# Side-chain swaps in a minibinder for a bacterial oxidoreductase

The target is a bacterial NADP-dependent oxidoreductase domain-containing protein: MTCSWAPVQLGRTDLRVVPLGLAASYGIGDKDVERAFERGLNLYYWGSQRSPEFGRALKRIASRDRGKVVTVIQSYARSPSRIARSLENALRALRLEYADVLLLGWWNLPPHERILAGAADLVRRGKARHLMLSCHHRPTFPALARDPRVGLLMLRYNAAHPGAEWDVFPHLESNRPGVVAYTTTSWRQLLDPAFVPTGERVPTGTDCYRFVLSSPYVDACYTGPRNGAELDSAMRALDLGPMNEEELAWMRRVGANVRERTRLRARGMSLADRLMNFLSGFGFRTAGELPRSGG

The starting design is an 87-residue minibinder: MEKLSKEELQAYAAVLFNSAVQYISDETGESVEDVAEALTPVFLKELKKIDIEAVENSNFSTDKYSDLPLKDIDKSVFLQILREVQS

The two are predicted to dock like this:
Amino acid sequence: MTCSWAPVQLGRTDLRVVPLGLAASYGIGDKDVERAFERGLNLYYWGSQRSPEFGRALKRIASRDRGKVVTVIQSYARSPSRIARSLENALRALRLEYADVLLLGWWNLPPHERILAGAADLVRRGKARHLMLSCHHRPTFPALARDPRVGLLMLRYNAAHPGAEWDVFPHLESNRPGVVAYTTTSWRQLLDPAFVPTGERVPTGTDCYRFVLSSPYVDACYTGPRNGAELDSAMRALDLGPMNEEELAWMRRVGANVRERTRLRARGMSLADRLMNFLSGFGFRTAGELPRSGG
Amino acid sequence: MEKLSKEELQAYAAVLFNSAVQYISDETGESVEDVAEALTPVFLKELKKIDIEAVENSNFSTDKYSDLPLKDIDKSVFLQILREVQS
Repeated sequence: MTCSWAPVQLGRTDLRVVPLGLAASYGIGDKDVERAFERGLNLYYWGSQRSPEFGRALKRIASRDRGKVVTVIQSYARSPSRIARSLENALRALRLEYADVLLLGWWNLPPHERILAGAADLVRRGKARHLMLSCHHRPTFPALARDPRVGLLMLRYNAAHPGAEWDVFPHLESNRPGVVAYTTTSWRQLLDPAFVPTGERVPTGTDCYRFVLSSPYVDACYTGPRNGAELDSAMRALDLGPMNEEELAWMRRVGANVRERTRLRARGMSLADRLMNFLSGFGFRTAGELPRSGG
Repeated sequence: MEKLSKEELQAYAAVLFNSAVQYISDETGESVEDVAEALTPVFLKELKKIDIEAVENSNFSTDKYSDLPLKDIDKSVFLQILREVQS
């Protein structure tokens, strides 16, 4: 099968990818993961073994064509030893000798120097080829972009959350890290008719991926399809290409409304109660009295 | 059981915070940014109320939240966070 989509270079790295990456999140079957590779997708993001089907497909792809697939393995660990163990466990599970990218995921602020040095040592030892960072605090990214150990950035960017356009993109130098966007559909809120302005068309997944890939600062974005149809919708974005000015304006109107309509509202529980309800799901019991009783 | 530095515990506490934010965002339909802003003044106060002995004696597991990035927050990490917060 011949790939018709042009690859891009991920910033200053030597990695070349078709600009749509496949995430190992929620339920895509292994046949569709392999079909994506046969169609030319080569950026594969696997942060855990939560999708056995994805893992099986990626093992088969890599066993034949290791040099043609770019693997991103995420670690949520917060110590050098746990990061190393997390990476080594993932490599064993996928039967890989190395990851193309080790992602230090879901930080608020830049990792402490000890964390970055430990991750850089894994790159030096050949367990990963590049480091990627993801942080919630967007003003952090320009400083990370200047660290020579950081080859890639993963950041939130979509029509409902375009903050990178102010806090990140204008501050990147020309010799920048690769930029990969995630949360392209804003956790599907952009697809929900309830959040779209009256009289506007409801975006599809295709529209959401096209919006993100229309930015000159975004090298690729992830799709986390639950099935083959969602995969097809995402791949159609590559066929249709960038949005024009009218399409961008429409997406920005929808995104602004989604952002406004999804602002926090009370639902009869306080945030304190919601937080404690969440934490109690770990299986420990709170005191028989209200949590605010003095001890 | 690995003893974590204060900075490592703060980083794990941040993962816990962000996971709570995502959970509440999904529950309420509010944006992650709005939930994070509202939860910030509440988070440590509520952690200080947790009975450490109850956690020590529990069948602690994050398996209920398999879609959140909590797998590296085991019982030992959670207890160390609580001990740091509760001084």

The binder starts against a greasy helical stretch of the target, including Leu271, Leu275, Phe278 and Phe282, with Phe284 just beyond. It also reaches target loops bearing Tyr76, Trp106 and Trp187, and several arginines. All structures and binding outcomes here are computed, and none has been measured.

Each mutant carries one or two swaps in the binder and is compared with the current lead, initially the starting design.

Mutant 1. Q: Is Ser66 to Asp affinity-enhancing, affinity-reducing or affinity-neutral? A: Affinity-neutral, by prediction. Neither side chain makes steady contact with the target from this loop position, so the added charge seems to have nothing to act on. The lead stays.

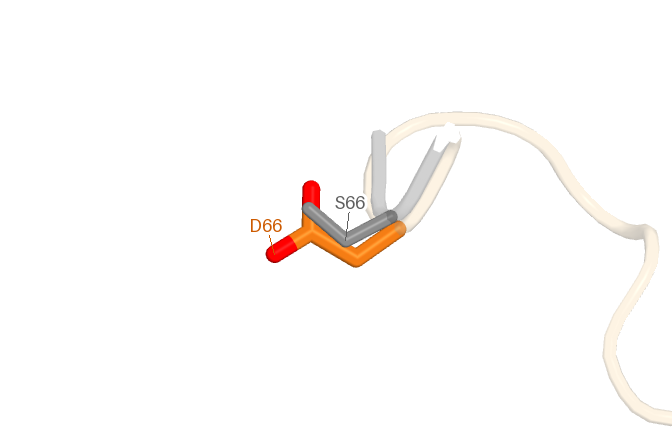
Ser66 to Asp, with no target residue near enough to draw; close-ups show old side chains in gray, new ones in orange and target residues in blue. These views use one predicted model apiece and draw its polar contacts as dashes; only those that persist from model to model count as bonds in the text.

Mutant 2. Q: What is the binding consequence of Glu27 to Gln with Ala54 to Glu? A: Predicted binding is essentially unaltered. In helix 1, Gln27 replaces a salt bridge to the target's Arg274 with a hydrogen bond, which may be an adequate substitute. Position 54, in helix 3, only grazes the target's Phe284 and Arg285 either way. Neither swap is kept.

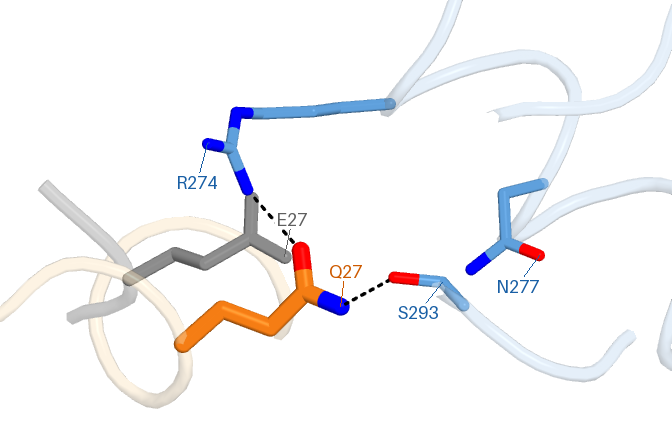
Glu27 to Gln, near the target's Arg274, Asn277 and Ser293.

Mutant 3. Q: Is Val32 to Gln likely to strengthen binding? A: No, it is predicted to be about neutral. Val32, in helix 2, rests against the target's Arg156, while the longer, polar Gln merely brushes Arg156 and His136. That light packing appears dispensable, and the lead is unchanged.

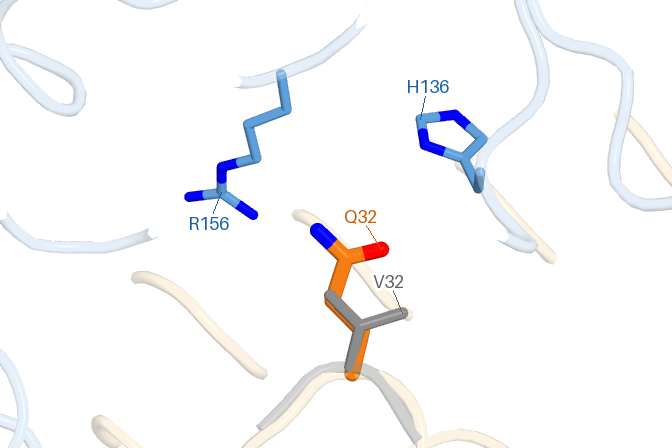
Val32 to Gln, with the target's His136 and Arg156.

Mutant 4. Q: What is the net effect of Glu27 to Trp plus Asp67 to Gln? A: A net loss in predicted binding. Trp27 lies against the target's Met269 and Arg274 but cannot form the old salt bridge. In the loop, Asp67 skims the target's Tyr26, whereas Gln67 leans on its Trp106. Binder residues Asn18, Glu30 and Val32 also lose packing. Either swap could be responsible, and both are dropped.

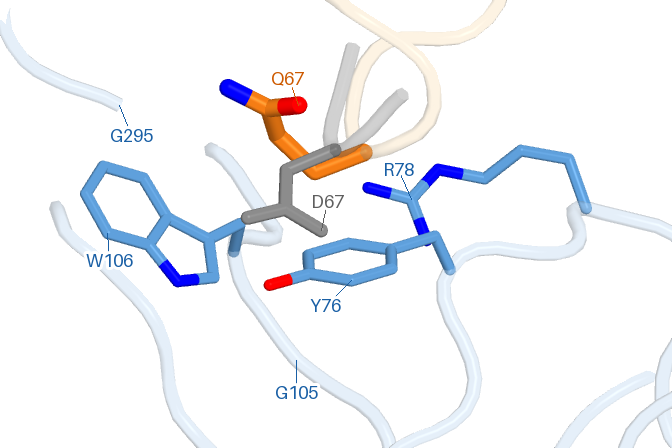
Asp67 to Gln, near the target's Tyr76, Arg78 and Trp106.

Mutant 5. Q: What happens to affinity when Glu27 to Gln and Leu68 to Glu are introduced? A: Predicted affinity rises. Loop residue 68 leaves the target's Phe278 for Ser48, Tyr76 and Arg50, forming a salt bridge with the arginine. Gln27 gives up its own bridge and hardly touches the target's Arg274. The binder's Ser19 now meets Phe278, and its Tyr23 hydrogen-bonds to the target's Asn277. The new charge pair is a plausible cause, though neither swap is tested alone. Both enter the current lead.

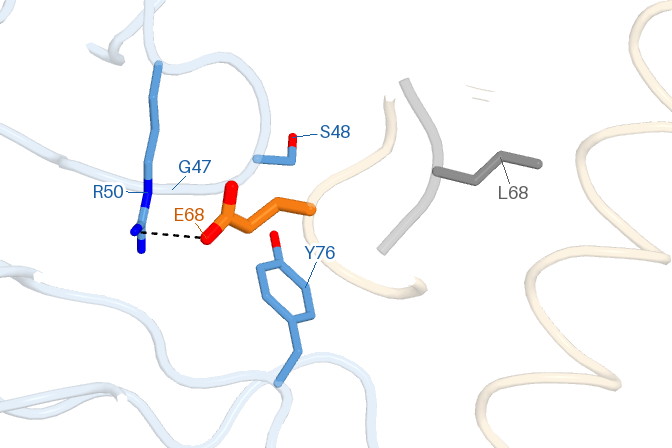
Leu68 to Glu, with the target's Ser48, Arg50 and Tyr76.

Mutant 6. Q: In short, what is the expected effect of Ser19 to Phe with Tyr65 to Phe? A: They are expected to diminish binding sharply. Phe19, in helix 1, adds the target's Trp106 to its Phe278 contact. Phe65 keeps its loop's packing but lacks the hydroxyl that bonded to Phe278's backbone. The binder shifts, and its Glu2 loses its polar contacts. Crowding at 19, the missing bond or both may be at fault. Neither swap is kept.

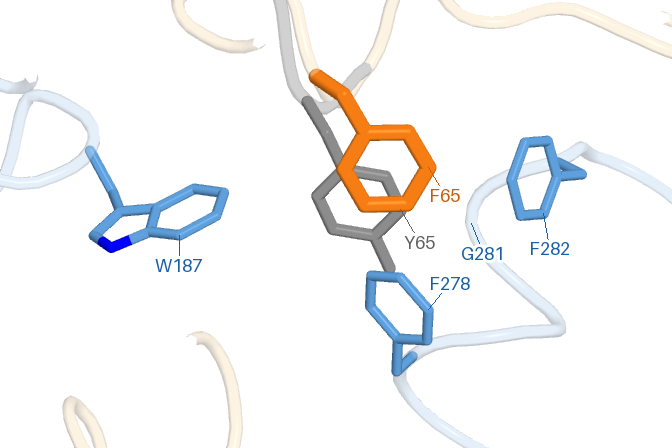
Tyr65 to Phe, among the target's Trp187, Phe278, Gly281 and Phe282.

Mutant 7. Q: How would you categorise Leu4 to Ala with Glu30 to Asn? A: Strongly affinity-reducing in the prediction, which no longer places the binder reliably. Both are loop residues: Leu4 only grazes the target's Ser79 and Arg82, and Glu30 rests on its Leu264. Such modest contacts do not explain so large a drop. The lead stays.

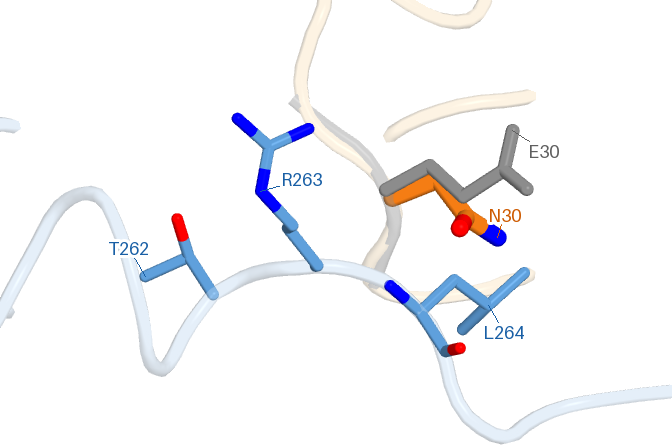
Glu30 to Asn, overlaid on the earlier pose near the target's Thr262, Arg263 and Leu264.

Mutant 8. Q: How would you summarise the consequence of Lys64 to Leu? A: Greatly reduced predicted binding, with no dependable pose. Lys64 lies against the target's Gly281. A branched, greasy side chain may suit this loop less well than a flexible, charged one, though that contact alone cannot say why. The swap is discarded.

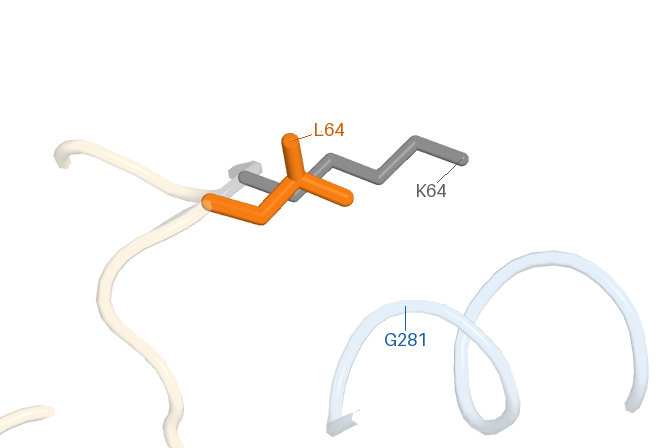
Lys64 to Leu, beside the target's Gly281.

Mutant 9. Q: Is Ala11 to Asp likely to strengthen binding? A: Yes, the prediction says so. Ala11, in helix 1, sits against the target's Arg78 and Trp107, whereas Asp11 forms a salt bridge with its Arg82. The binder shifts: Glu2 loses its own bridge to Arg82, while Tyr12 and Val15 settle on the target's Tyr76, Tyr12 with a hydrogen bond. An acid on the helix may anchor this basic patch better than one on the loose end of the chain. Asp11 joins the current lead.

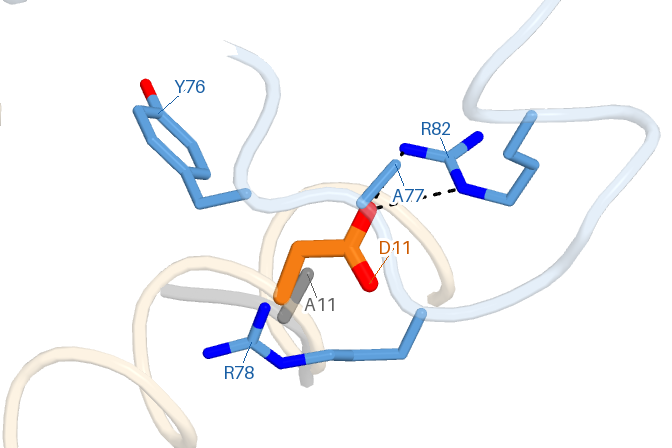
Ala11 to Asp, with the target's Tyr76, Ala77, Arg78 and Arg82.

Mutant 10. Q: What is the net effect of Ala54 to Glu on its own? A: A large net loss in modelled binding. Ala54 just skims the target's Phe284 and Arg285, while Glu54 reaches Leu290. The pose moves, the binder's Asp11 trades the target's Arg82 for Arg114, and Tyr12 leaves the target's Tyr76. This swap was tolerated in mutant 2, so its cost seems to depend on the surrounding design and pose. Ala54 stays.

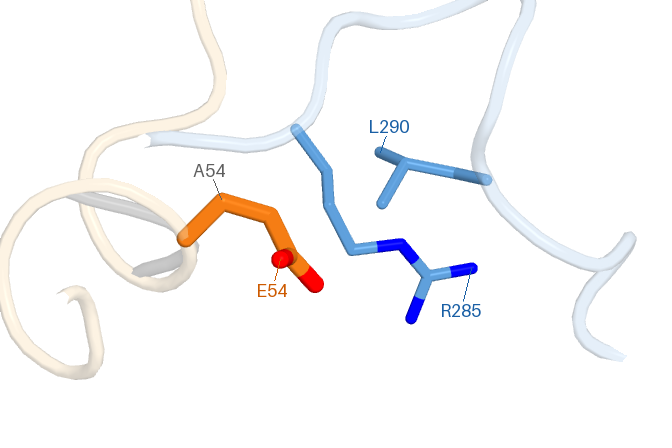
Ala54 to Glu, near the target's Arg285 and Leu290.

Mutant 11. Q: What happens to affinity when Ser66 to Asp is introduced into the current lead? A: Predicted affinity falls steeply. Ser66 now hydrogen-bonds to the backbone of the target's Thr184. Asp66 loses that bond and lies against the target's Tyr26 and Trp187, aromatic neighbours that offer no countercharge. Unlike in mutant 1, this position is in the interface, which probably explains the difference. Ser66 stays.

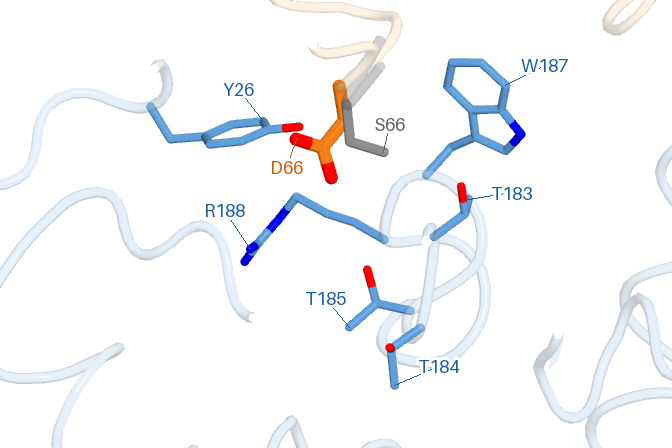
Ser66 to Asp, near the target's Tyr26, Thr184 and Trp187.

Mutant 12. Q: Briefly, what should we expect from Glu7 to His with Tyr12 to Glu? A: Binding is expected to diminish greatly, and no reliable pose emerges. In the lead's helix 1, Glu7 rests on the target's Arg82, and Tyr12 both packs and hydrogen-bonds with its Tyr76. Removing an acid beside arginine and a ring beside tyrosine could each hurt. Both swaps are dropped.

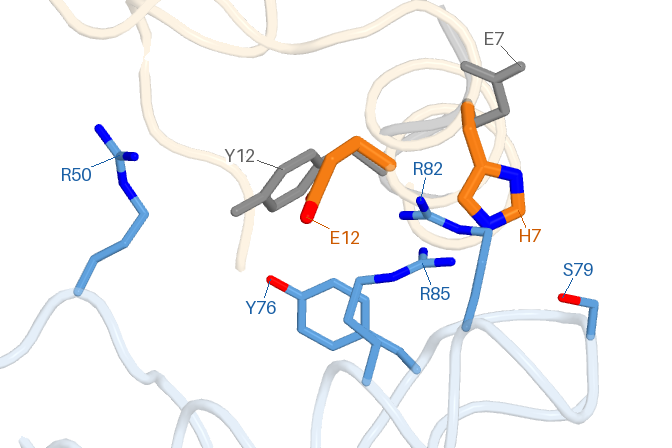
Glu7 to His and Tyr12 to Glu, overlaid on the earlier pose near the target's Tyr76 and Arg82.

Mutant 13. Q: Is Asp67 to Ala affinity-enhancing, affinity-reducing or affinity-neutral? A: Markedly affinity-reducing, as modelled. Both side chains touch the target's Trp106. Elsewhere, the binder's Tyr23 loses its hydrogen bond to the target's Asn277, but other bonds form, so the contacts give no clear explanation. Asp67 may help shape its loop, and it stays.

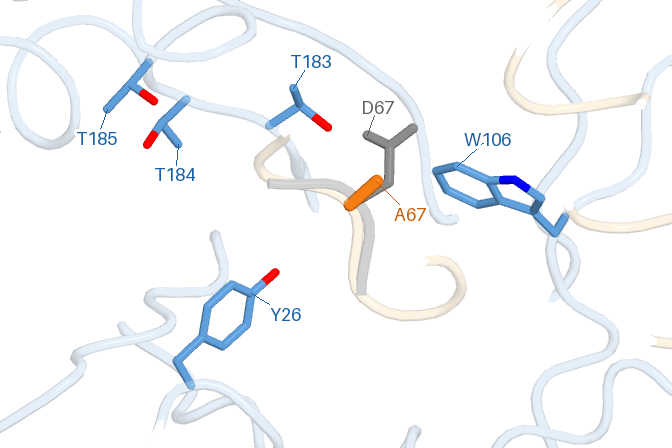
Asp67 to Ala, near the target's Trp106, Thr184 and Thr185.

Mutant 14. Q: What is the binding consequence of Phe43 to Ile with Ile50 to Thr? A: Reduced binding is predicted. Ile43, in helix 2, still meets the target's Leu275. In the following loop, the smaller, polar Thr50 keeps the target's Phe284 but loses Met276. The binder's Leu16 also leaves the target's Leu279. Together the swaps probably thin the cover over this greasy surface, and neither is kept.

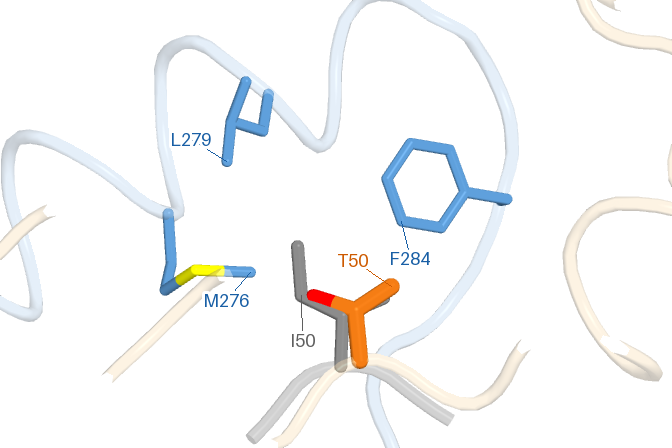
Ile50 to Thr, with the target's Met276, Leu279 and Phe284.

Mutant 15. Q: Is Asp51 to Ser likely to strengthen binding? A: Yes, a gain is predicted. Neither residue contacts the target steadily, so the effect is presumably indirect, perhaps through the shape or charge of this loop. The binder's Asp11 gains packing and a hydrogen bond to the backbone of the target's Arg78, while Tyr12 loses its hydrogen bond to the target's Tyr76. Ser51 joins the current lead.

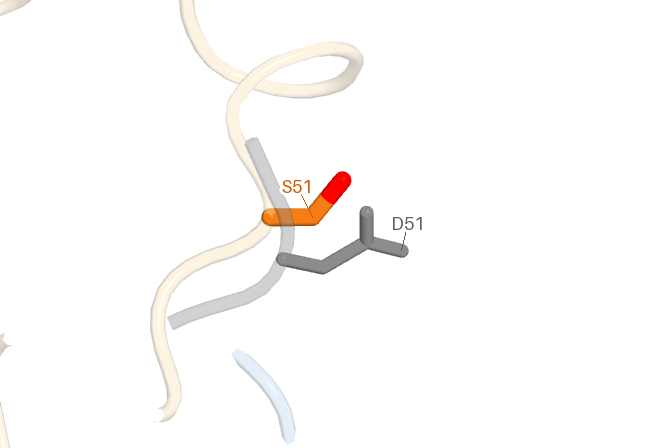
Asp51 to Ser, with no target residue close enough to show.

Mutant 16. Q: What is the net effect of Asn18 to Leu? A: No real net effect is predicted. Asn18, in helix 1, hydrogen-bonds to the target's Asn108 and the backbone of Trp106. The similarly sized Leu instead nestles against Trp106, Trp107, Asn108 and His136. Packing seems to repay the lost bonds, and the lead keeps Asn18.

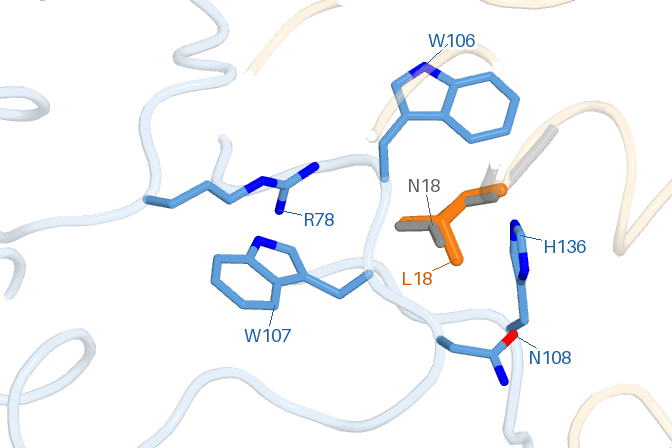
Asn18 to Leu, among the target's Trp106, Trp107, Asn108 and His136.

Mutant 17. Q: What happens to affinity with Ile73 to Glu? A: Predicted affinity falls sharply, and the binder has no trustworthy placement. Ile73 makes no steady target contact, so no lost contact accounts for this. It may support the binder's own loop in a way a charged residue cannot. Ile73 stays.

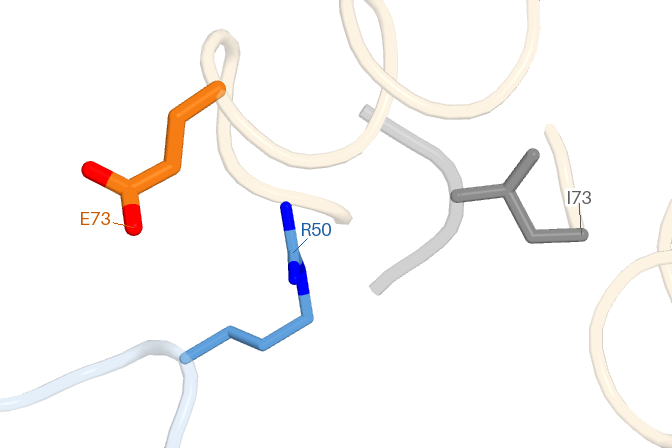
Ile73 to Glu, overlaid on the earlier pose near the target's Arg50.

The best design overall is mutant 15, carrying Ala11 to Asp, Glu27 to Gln, Asp51 to Ser and Leu68 to Glu. Its modelled interface is confident, and it is predicted to bind far better than the start.

Its sequence is: MEKLSKEELQDYAAVLFNSAVQYISDQTGESVEDVAEALTPVFLKELKKISIEAVENSNFSTDKYSDEPLKDIDKSVFLQILREVQS

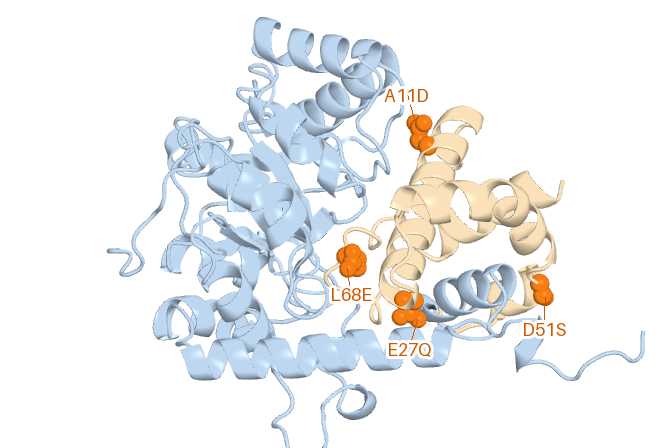
The final complex, with the target pale blue, the binder pale orange and the side chains changed from the start as orange spheres.

What does this target want? The predictions favor broad hydrophobic cover from its Leu271 to Phe284, supplied by the binder's Leu16, Ile24, Leu39, Phe43, Ile50, Phe60 and Tyr65. They also favor acids beside the target's arginines: Asp11 pairs with Arg82, Asp26 and Glu68 end up at Arg156, and Glu2 and Asp74 take over Arg50.

On the target's aromatic loops, the best design sets Tyr12 and Val15 against Tyr76, while position 18 accepts Asn or Leu beside Trp106. The binder's Ser66 to Glu68 stretch wants polar side chains, which finally hydrogen-bond to the target's Thr183 to Thr185 and Arg188.

The predictions argue against shrinking the hydrophobic pair at 43 and 50, replacing Lys64 with Leu or Asp67 with Ala, and adding acids at 54, 66 or 73 in the improved designs. They favor the small, neutral Ser at 51, and rechecking any once-harmless swap after the pose has moved.